# One Aspartate and a Greasy Groove: Substitutions in a Nanobody Against Protein fraH

An aspartate stood out at this site: a negative charge on a loop, right beside a greasy surface of isoleucines, leucines and phenylalanines. A binder here had to deal with both. The target was Protein fraH from Cyanophyceae, possibly only one domain of it, and the binder was a nanobody. All of it was computed, structures and outcomes alike: a structure prediction model's rating of the interface, not a laboratory assay, decided how each trial came out.

Target sequence: MEMPQGLEIIHIGKPNEQIPPDLDVSGLPDADVVSRIHADIRNEAGIFYIEDVGSSNGTYINYNALSPGNRHRLRPGDRISLGKGDLVTFIFQLS

Starting nanobody sequence: QVQLVESGGGSAQPGGSLRLSCAVSGSIFRKSLFGWFRQAPGKQRELVARIMRGITLLNYADSVKGRFTISRDNGWNTVYLQSNSLKPEDSAVYYCNVEEKDPVTGKTLSYWGQGTQVTVSS

This is the structural model for those sequences.
Amino acid sequence: MEMPQGLEIIHIGKPNEQIPPDLDVSGLPDADVVSRIHADIRNEAGIFYIEDVGSSNGTYINYNALSPGNRHRLRPGDRISLGKGDLVTFIFQLS
Amino acid sequence: QVQLVESGGGSAQPGGSLRLSCAVSGSIFRKSLFGWFRQAPGKQRELVARIMRGITLLNYADSVKGRFTISRDNGWNTVYLQSNSLKPEDSAVYYCNVEEKDPVTGKTLSYWGQGTQVTVSS
């Protein structure tokens, strides 16, 4: 059975042997604040969620801390910051 | 295998604009990470902008935020860098890059174009 298109997971972090990242931030300025296994973005039938999966410095959505273990439904234009202080920041967009 | 060909470089005045294109041929995976990098003489290659296929996440170097925009066509046959408000310090060879995770081996595959020169006069 092939994996359905809407069940994809994007691992965000830095190189490691346990869960290699799909989005590797190690080449960015301030990547020191980012955990090797930091956050996941899940695509569930076209709806995108982000979850902090045990980061040391947290994940922030539009400057608000995302509680570890909680999922946030991403909307176009959301700012995703890895660590406090807006140091490593991505903008989510659909297509 | 993937091949990348940059175009759209050239000379510009300070404050001007250039639109760089990266033509992509070959099959790319759903979770490919596209990037524009640049290298000025005597300096290390640095990231300018990245865009991820699959989900669209955008990341920019601080030095180009608000001035440069990375984008792509619907089929991911071309990735663009719209470079506005150009400064002499933006002068460099600009390279297109794609990184993919091999689904069988898990290794990162990295492909580079040959580069396109951008020169902003003083």

Numbering ran straight along each chain, not by an antibody scheme. The aspartate was the target's Asp22. In the starting model, the binder's Lys31 and Lys101 both formed salt bridges with it. The binder's second loop, CDR2, lay along the target's strands, with Ile55 and Leu57 against Ile41, Phe90 and Phe92. Each trial was compared with the best design so far, the baseline.

## Trial 1: R30Y

The first substitution was in CDR1, at the edge of the interface. The binder's Arg30 packed against the target's Gln5 and hydrogen-bonded to it.

With R30Y in place, the baseline was predicted to be matched as a binder of the target. It stayed as it was.

Tyr30 left Gln5 and turned to the target's first residues, packing on Glu2, Met3 and Pro4, with side-chain hydrogen bonds to the backbone of Glu2 and Met3. One set of polar and packing contacts probably stood in for the other.

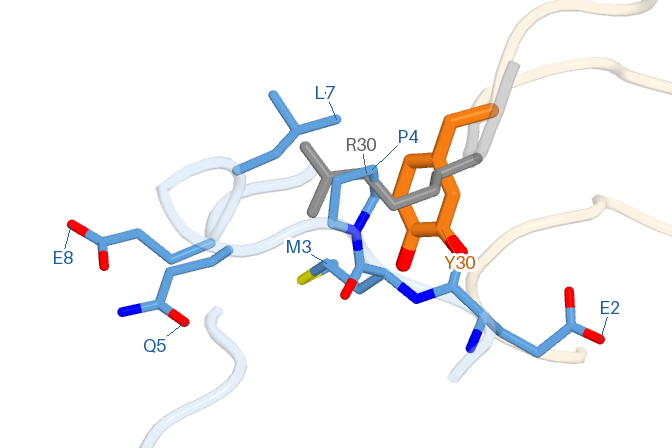
R30Y close-up, with the old side chain in gray, the new one in orange and target residues, including Glu2, Met3, Pro4 and Gln5, in blue. Each close-up shows one of several predicted models, with close polar atoms joined by dashes; only those that persist from model to model count as bonds in the text.

## Trial 2: K31N

Next door in CDR1, Lys31 formed its salt bridge with the target's Asp22, packed on Ile10 and Asp22, and hydrogen-bonded to the backbone of Ile9. Asparagine is shorter and carries no charge.

Set against the baseline, the K31N variant was predicted to be inferior in its binding to the target. The baseline was kept.

The model gave no trustworthy placement for this variant, so its new contacts could not be read. The likely reason was the missing positive charge opposite Asp22.

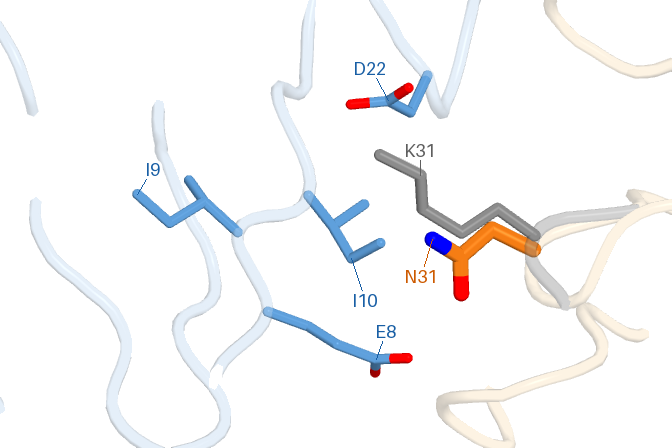
K31N close-up, with the target's Glu8, Ile9, Ile10 and Asp22.

## Trial 3: N59R

This trial moved to the far end of CDR2. The binder's Asn59 packed on the target's Phe90, and its side chain hydrogen-bonded to the backbone of Thr89.

According to the structural model, N59R left binding to the target unaffected, and the baseline did not change.

Arg59 kept both contacts and added packing on the target's Leu28. Elsewhere, the binder's Arg50 lost its hydrogen bond to the backbone of Asp24. That gain and that loss may have roughly cancelled.

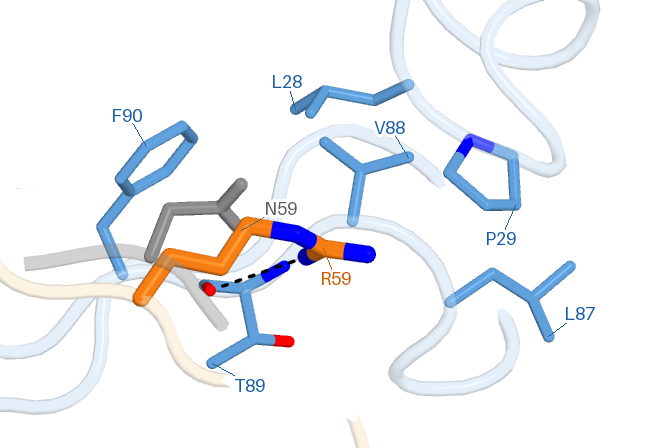
N59R close-up, with target residues including Leu28, Thr89 and Phe90.

## Trial 4: N59I

The same asparagine, with the same contacts to Thr89 and Phe90, was now replaced by isoleucine, which is greasy and has no polar group in its side chain.

With N59I, the baseline was predicted to remain the better binder of the target, and it was retained.

The predicted pose was too uncertain to list contacts. Isoleucine's side chain cannot make the hydrogen bond to Thr89, which probably counted against it.

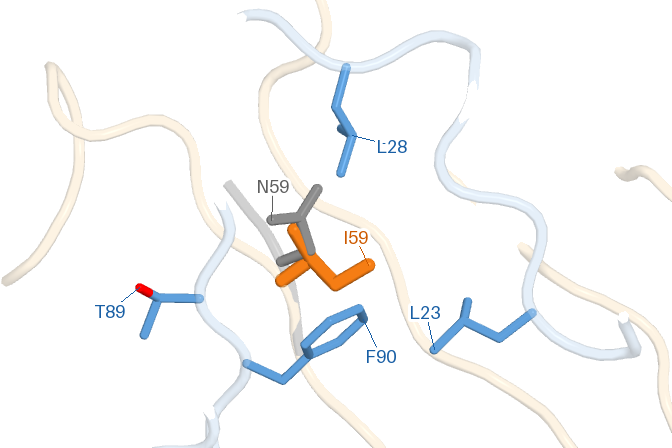
N59I close-up, with the target's Leu23, Leu28, Thr89 and Phe90.

## Trial 5: L58G

One position back in CDR2, the binder's Leu58 paired backbone to backbone with the target's Ile91, while its side chain packed on Gln93. Glycine keeps the backbone but has no side chain.

The L58G variant was set against the baseline, and its predicted binding to the target was inferior. The baseline stood.

Here too the model could not place the variant reliably. The simplest inference is that the packing on Gln93 went with the side chain.

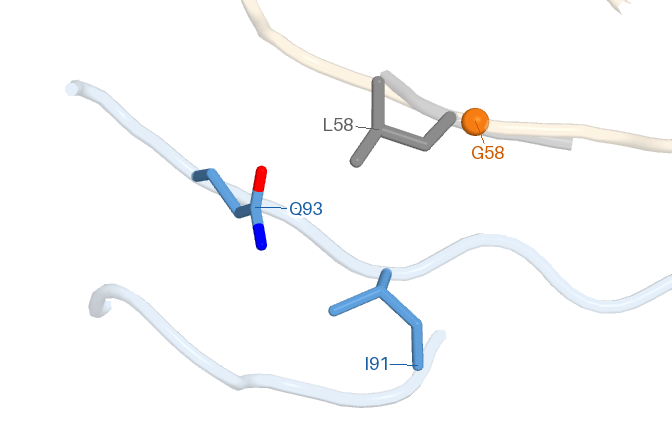
L58G close-up, with the target's Ile91 and Gln93.

## Trial 6: N59D

Back at Asn59, beside the target's Thr89 and Phe90, aspartate came in. It is nearly the same size as asparagine but negatively charged.

According to the structural model, N59D decreased binding to the target, so the baseline was left alone.

No dependable pose emerged, and the new contacts remain unknown. Since size hardly changed, the added negative charge is the likeliest cause.

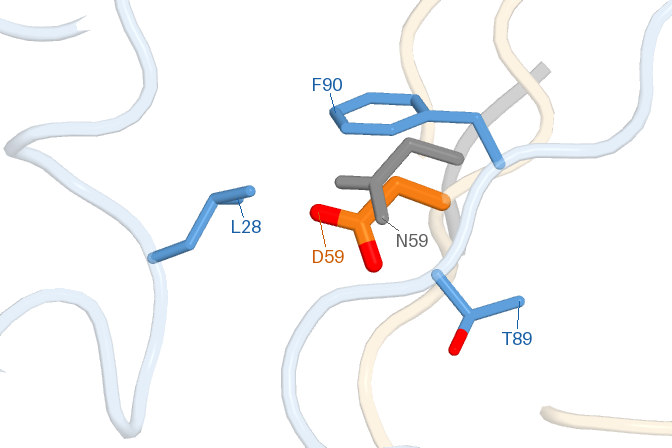
N59D close-up, with the variant laid onto the earlier design's pose, near the target's Leu28, Thr89 and Phe90.

## Trial 7: L57Y

The binder's Leu57, in the middle of CDR2, packed on the target's Ile41, Phe90 and Phe92, an entirely greasy setting. Tyrosine is larger, aromatic and partly polar.

With L57Y, the baseline was predicted to be the better binder of the target. It was kept.

The model was unsure where this variant sat, so the contacts cannot explain the result. Tyrosine's extra bulk and polar group may have suited this greasy place poorly.

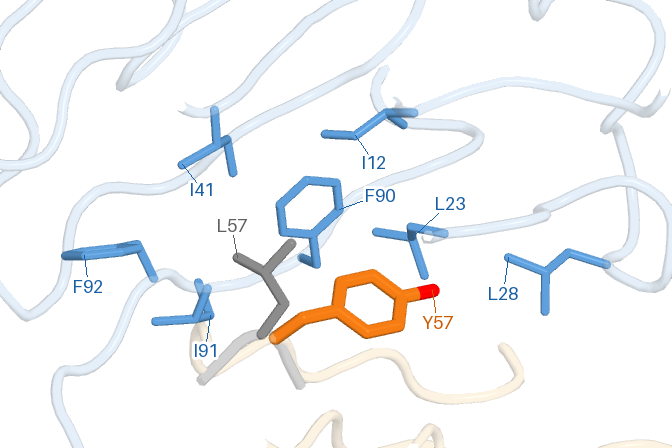
L57Y close-up, with target residues including Ile41, Phe90 and Phe92.

## Trial 8: M52F

Met52, near the start of CDR2, packed on the target's Ile10 and Asp22. Phenylalanine is also greasy, but bulkier and aromatic.

Set against the baseline, the M52F variant was predicted to be superior in its binding to the target. It became the new baseline.

Phe52 kept both contacts and reached the target's Leu23 as well. Three contacts disappeared elsewhere: the binder's Leu47 with Leu28, Arg50 with the backbone of Asp24, and Lys101 with the backbone of Pro20. The wider greasy contact probably outweighed them.

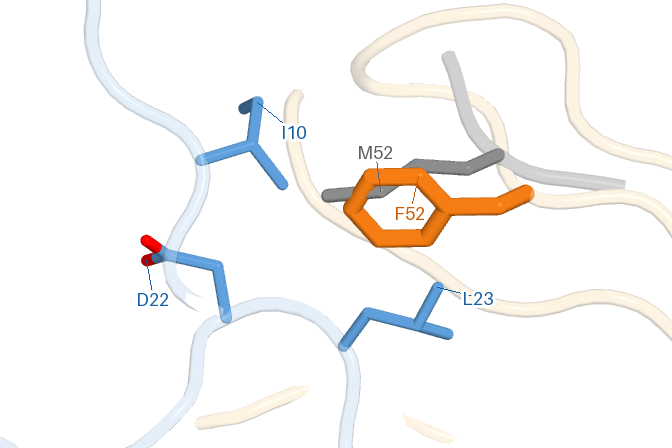
M52F close-up, with the target's Ile10, Asp22 and Leu23.

## Trial 9: L57Y

This substitution now came back on the baseline carrying Phe52. Leu57 still packed on the target's Ile41, Phe90 and Phe92.

According to the structural model, L57Y decreased binding to the target, and the baseline was unchanged.

This time the contacts were visible. Tyr57 packed on the target's Leu23 and Phe90 but lost Ile41 and Phe92. Losing those two greasy partners is a reasonable explanation.

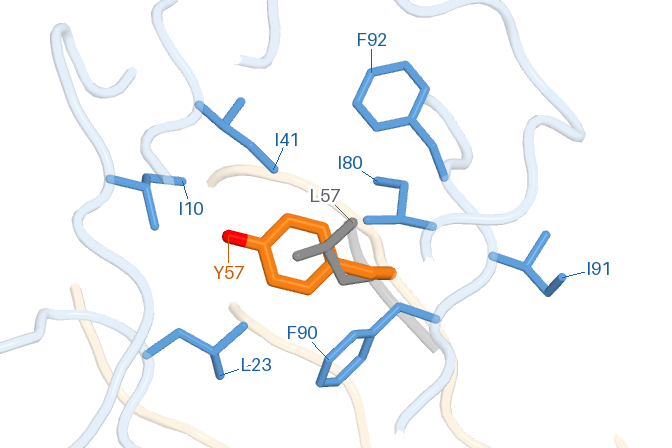
L57Y close-up on the Phe52 design, with target residues including Leu23, Ile41, Phe90 and Phe92.

## Trial 10: I55N

At the tip of CDR2, the binder's Ile55 packed on the target's Ile10, Ile41 and Phe48. Asparagine put a polar side chain in its place.

With I55N, the baseline was predicted to stay the better binder of the target, and it carried on.

The variant's pose could not be trusted, so no new contacts can be described. A polar group among three greasy residues was probably a poor match.

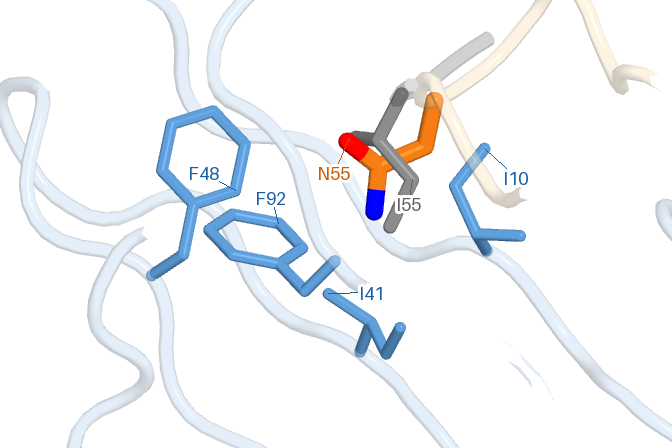
I55N close-up, with the target's Ile10, Ile41, Phe48 and Phe92.

## Trial 11: R53S

The binder's Arg53, also in CDR2, had no steady contact with the target. Serine is much smaller and uncharged.

The R53S variant was set against the baseline, and its predicted binding to the target was superior. Ser53 joined the baseline.

Ser53 made no steady contact either, so nothing at this position explains the gain. The one change listed was elsewhere: the binder's Lys31 formed an additional salt bridge with the target's Glu8, which may have helped.

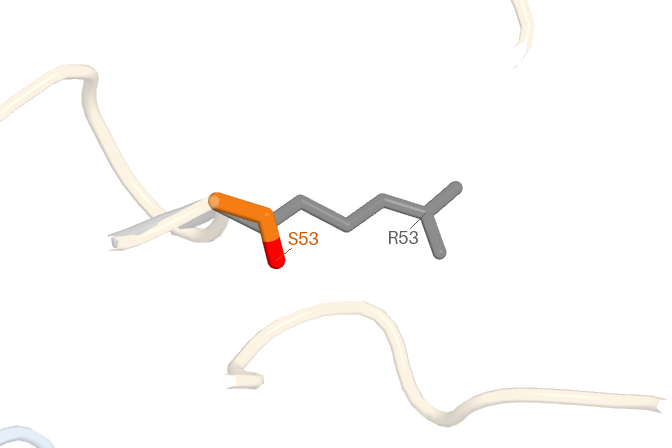
R53S close-up, with no target residue close enough to be drawn.

## Trial 12: N59V

In the current baseline, Asn59 packed on the target's Leu28 and Phe90 and hydrogen-bonded to the backbone of Thr89. Valine, small and greasy, took its place.

According to the structural model, N59V decreased binding to the target. The baseline was kept.

Val59 still packed on Leu28 and Phe90, but the hydrogen bond to Thr89 was gone, as was the Lys31 salt bridge with Glu8. Valine's side chain has no polar group, so the first loss follows directly and probably mattered.

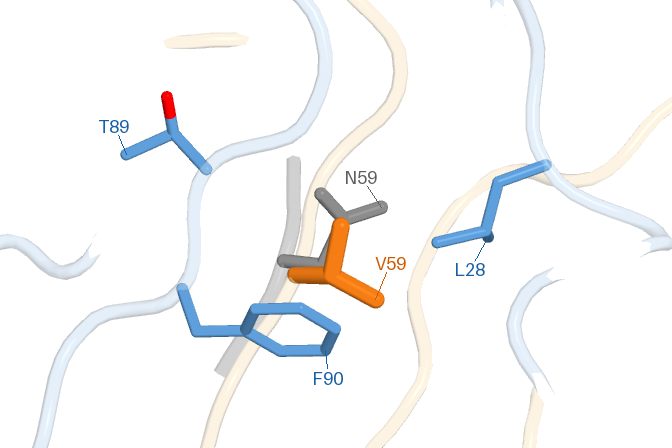
N59V close-up, with the target's Leu28, Thr89 and Phe90.

## Trial 13: L57I

Leu57, packed on the target's Ile41, Phe90 and Phe92, was exchanged for isoleucine, equal in size and just as greasy.

With L57I, the baseline was predicted to be the better binder of the target by a large margin, and it stayed.

Ile57 packed on Leu23 and Phe90, again without Ile41 and Phe92. Lys31 lost its salt bridge with Glu8 but gained a hydrogen bond to the backbone of Ile9. Losing two greasy partners at position 57 probably weighed most, though size and polarity cannot explain why they were lost.

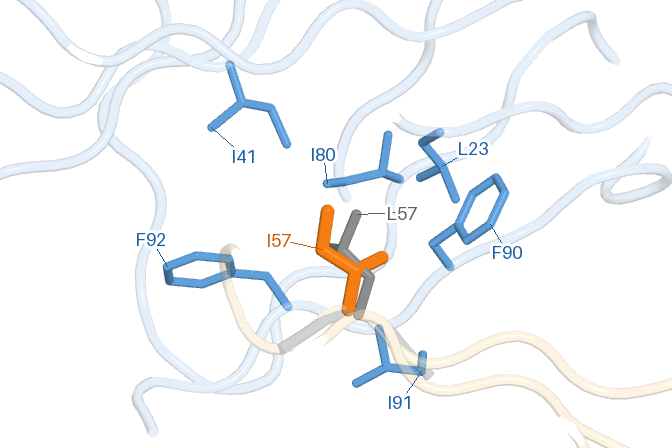
L57I close-up, with target residues including Leu23, Ile41, Phe90 and Phe92.

## Trial 14: K31W

By this point the binder's Lys31 had salt bridges with both Glu8 and Asp22 of the target, and packed on those two and Ile10. Tryptophan offered a large aromatic surface and no charge.

Set against the baseline, the K31W variant was predicted to be far inferior in its binding to the target. The baseline held.

Trp31 still packed on Ile10 and Asp22, and the binder's Ile55 gained contact with Phe92. Both salt bridges were gone, however, and lost charge pairing is the likely reason.

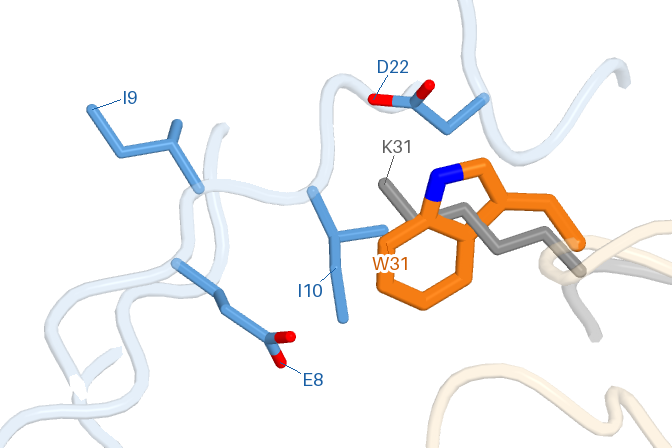
K31W close-up, with the target's Glu8, Ile9, Ile10 and Asp22.

## Trial 15: T56Y

The binder's Thr56, in CDR2, paired backbone to backbone with the target's Gln93 and packed on it. Tyrosine was much larger.

According to the structural model, T56Y decreased binding to the target, and the baseline did not move.

Tyr56 kept the backbone pairing and packed on Gln93, Leu94 and Ser95, more of the target than before. The only listed loss was the Lys31 salt bridge with Glu8. That may have contributed, but the contacts do not settle the matter.

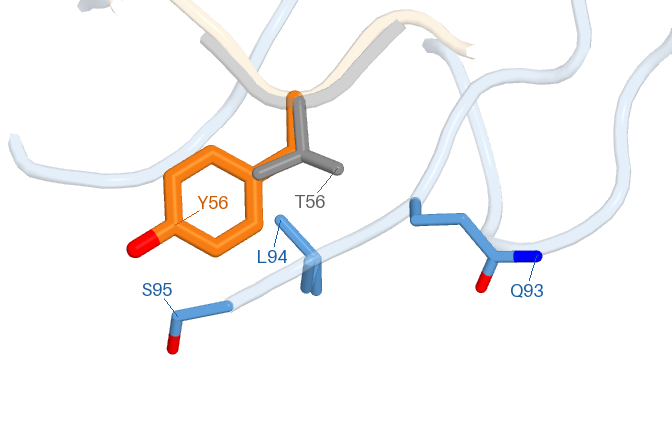
T56Y close-up, with the target's Gln93, Leu94 and Ser95.

## Trial 16: L33I

In CDR1, the binder's Leu33 packed on the target's Leu23. Isoleucine again kept size and greasiness the same.

With L33I, the baseline was predicted to be much the better binder of the target, and it remained in place.

Ile33 only grazed Asp22, Leu23 and Asp24, and the Lys31 salt bridge with Glu8 was lost. Weaker greasy packing on Leu23 probably played a part.

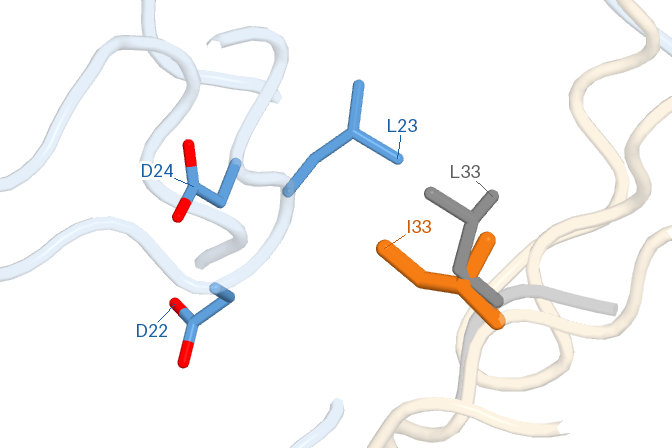
L33I close-up, with the target's Asp22, Leu23 and Asp24.

## Trial 17: I55F

Ile55, against the target's Ile10, Ile41 and Phe48, gave way to phenylalanine, which is greasy but larger and aromatic.

The I55F variant was set against the baseline, and its predicted binding to the target was far inferior. The baseline was retained.

Phe55 packed on the same three residues, so its own contacts do not explain the drop. The binder's Leu33 lost its packing on Leu23, and Lys31 lost Glu8. The extra bulk may have disturbed the neighboring contacts.

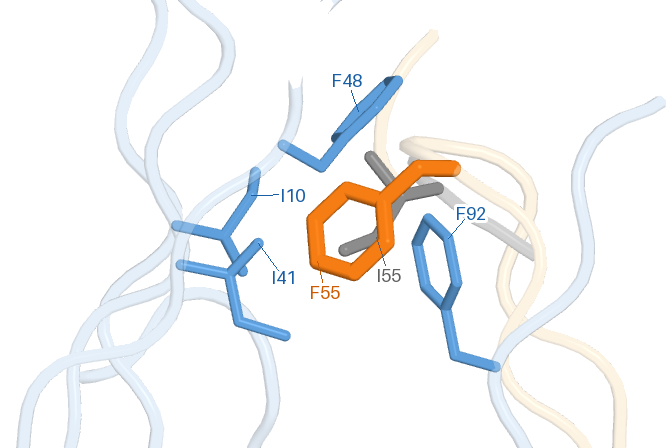
I55F close-up, with the target's Ile10, Ile41, Phe48 and Phe92.

## Trial 18: G54A

Gly54, between Ser53 and Ile55 in the binder's CDR2, had no steady contact with the target. Alanine added a single methyl group.

According to the structural model, G54A increased binding to the target, and Ala54 entered the baseline.

Ala54 made only a faint contact with the target's Ile10. That bit of added greasy surface may have helped, but so slight a contact explains little by itself.

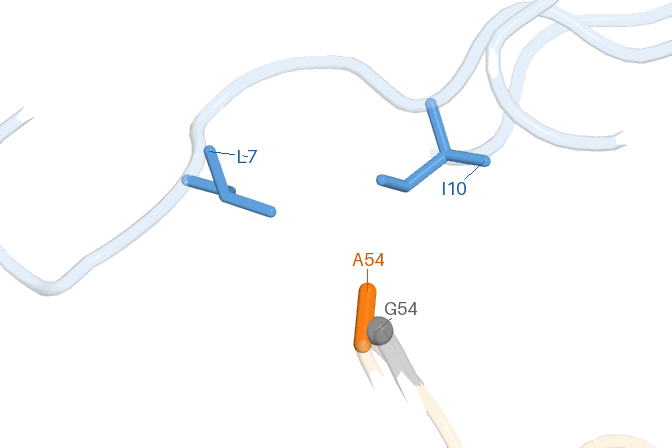
G54A close-up, with the target's Leu7 and Ile10.

## The design at the end

The best design carried M52F, R53S and G54A together. It was predicted to bind far better than the starting nanobody, with a confidently modelled interface.

Final nanobody sequence: QVQLVESGGGSAQPGGSLRLSCAVSGSIFRKSLFGWFRQAPGKQRELVARIFSAITLLNYADSVKGRFTISRDNGWNTVYLQSNSLKPEDSAVYYCNVEEKDPVTGKTLSYWGQGTQVTVSS

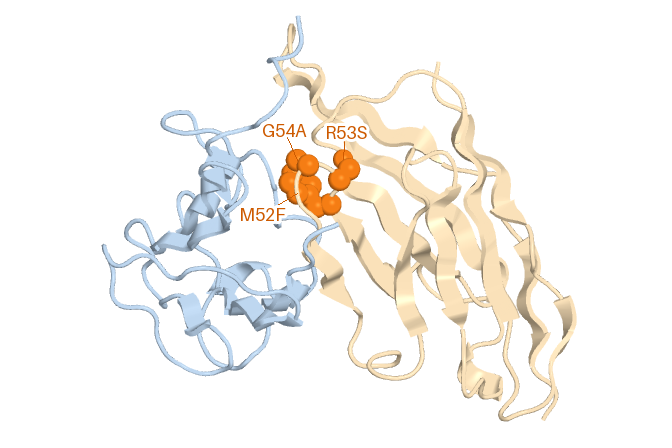
The whole final complex, with the target in pale blue, the binder in pale orange and the side chains that differ from the start as orange spheres.

## What this target wants from a binder

The predictions favored a positive charge at binder position 31, facing the target's Asp22. Neutral asparagine and tryptophan both fell short there. The extra salt bridge with Glu8 was a less certain guide, since it was absent from the final interface.

CDR2 carried most of the rest. Position 52 favored a broad aromatic side chain over Ile10, Asp22 and Leu23. Position 55 favored isoleucine: a polar replacement and a bulkier one both lost ground. Position 57 favored leucine, which reached Ile41, Phe90 and Phe92 together; tyrosine and isoleucine did not when their contacts could be seen.

Position 59 favored a side chain able to hydrogen-bond to the backbone of Thr89. Asparagine and arginine did so and were rated alike, while isoleucine, valine and negatively charged aspartate were rated lower. At 58, a real side chain was favored over glycine. Leucine at 33 and threonine at 56 also looked worth keeping, though each was tested against only one alternative.

Small residues at 53 and 54 were favored, for reasons the contacts leave mostly open. Position 30 appeared tolerant. One blemish remained: the binder's Lys65 sat near the target's Arg79, two like charges that a further design might separate.

In short, the predictions favored a positive charge for Asp22, well-fitted greasy side chains for the groove, and a polar side chain beside Thr89. They disfavored lost charge at 31, polar intrusions at 55, and swaps at 33 or 57 that look conservative but give up packing.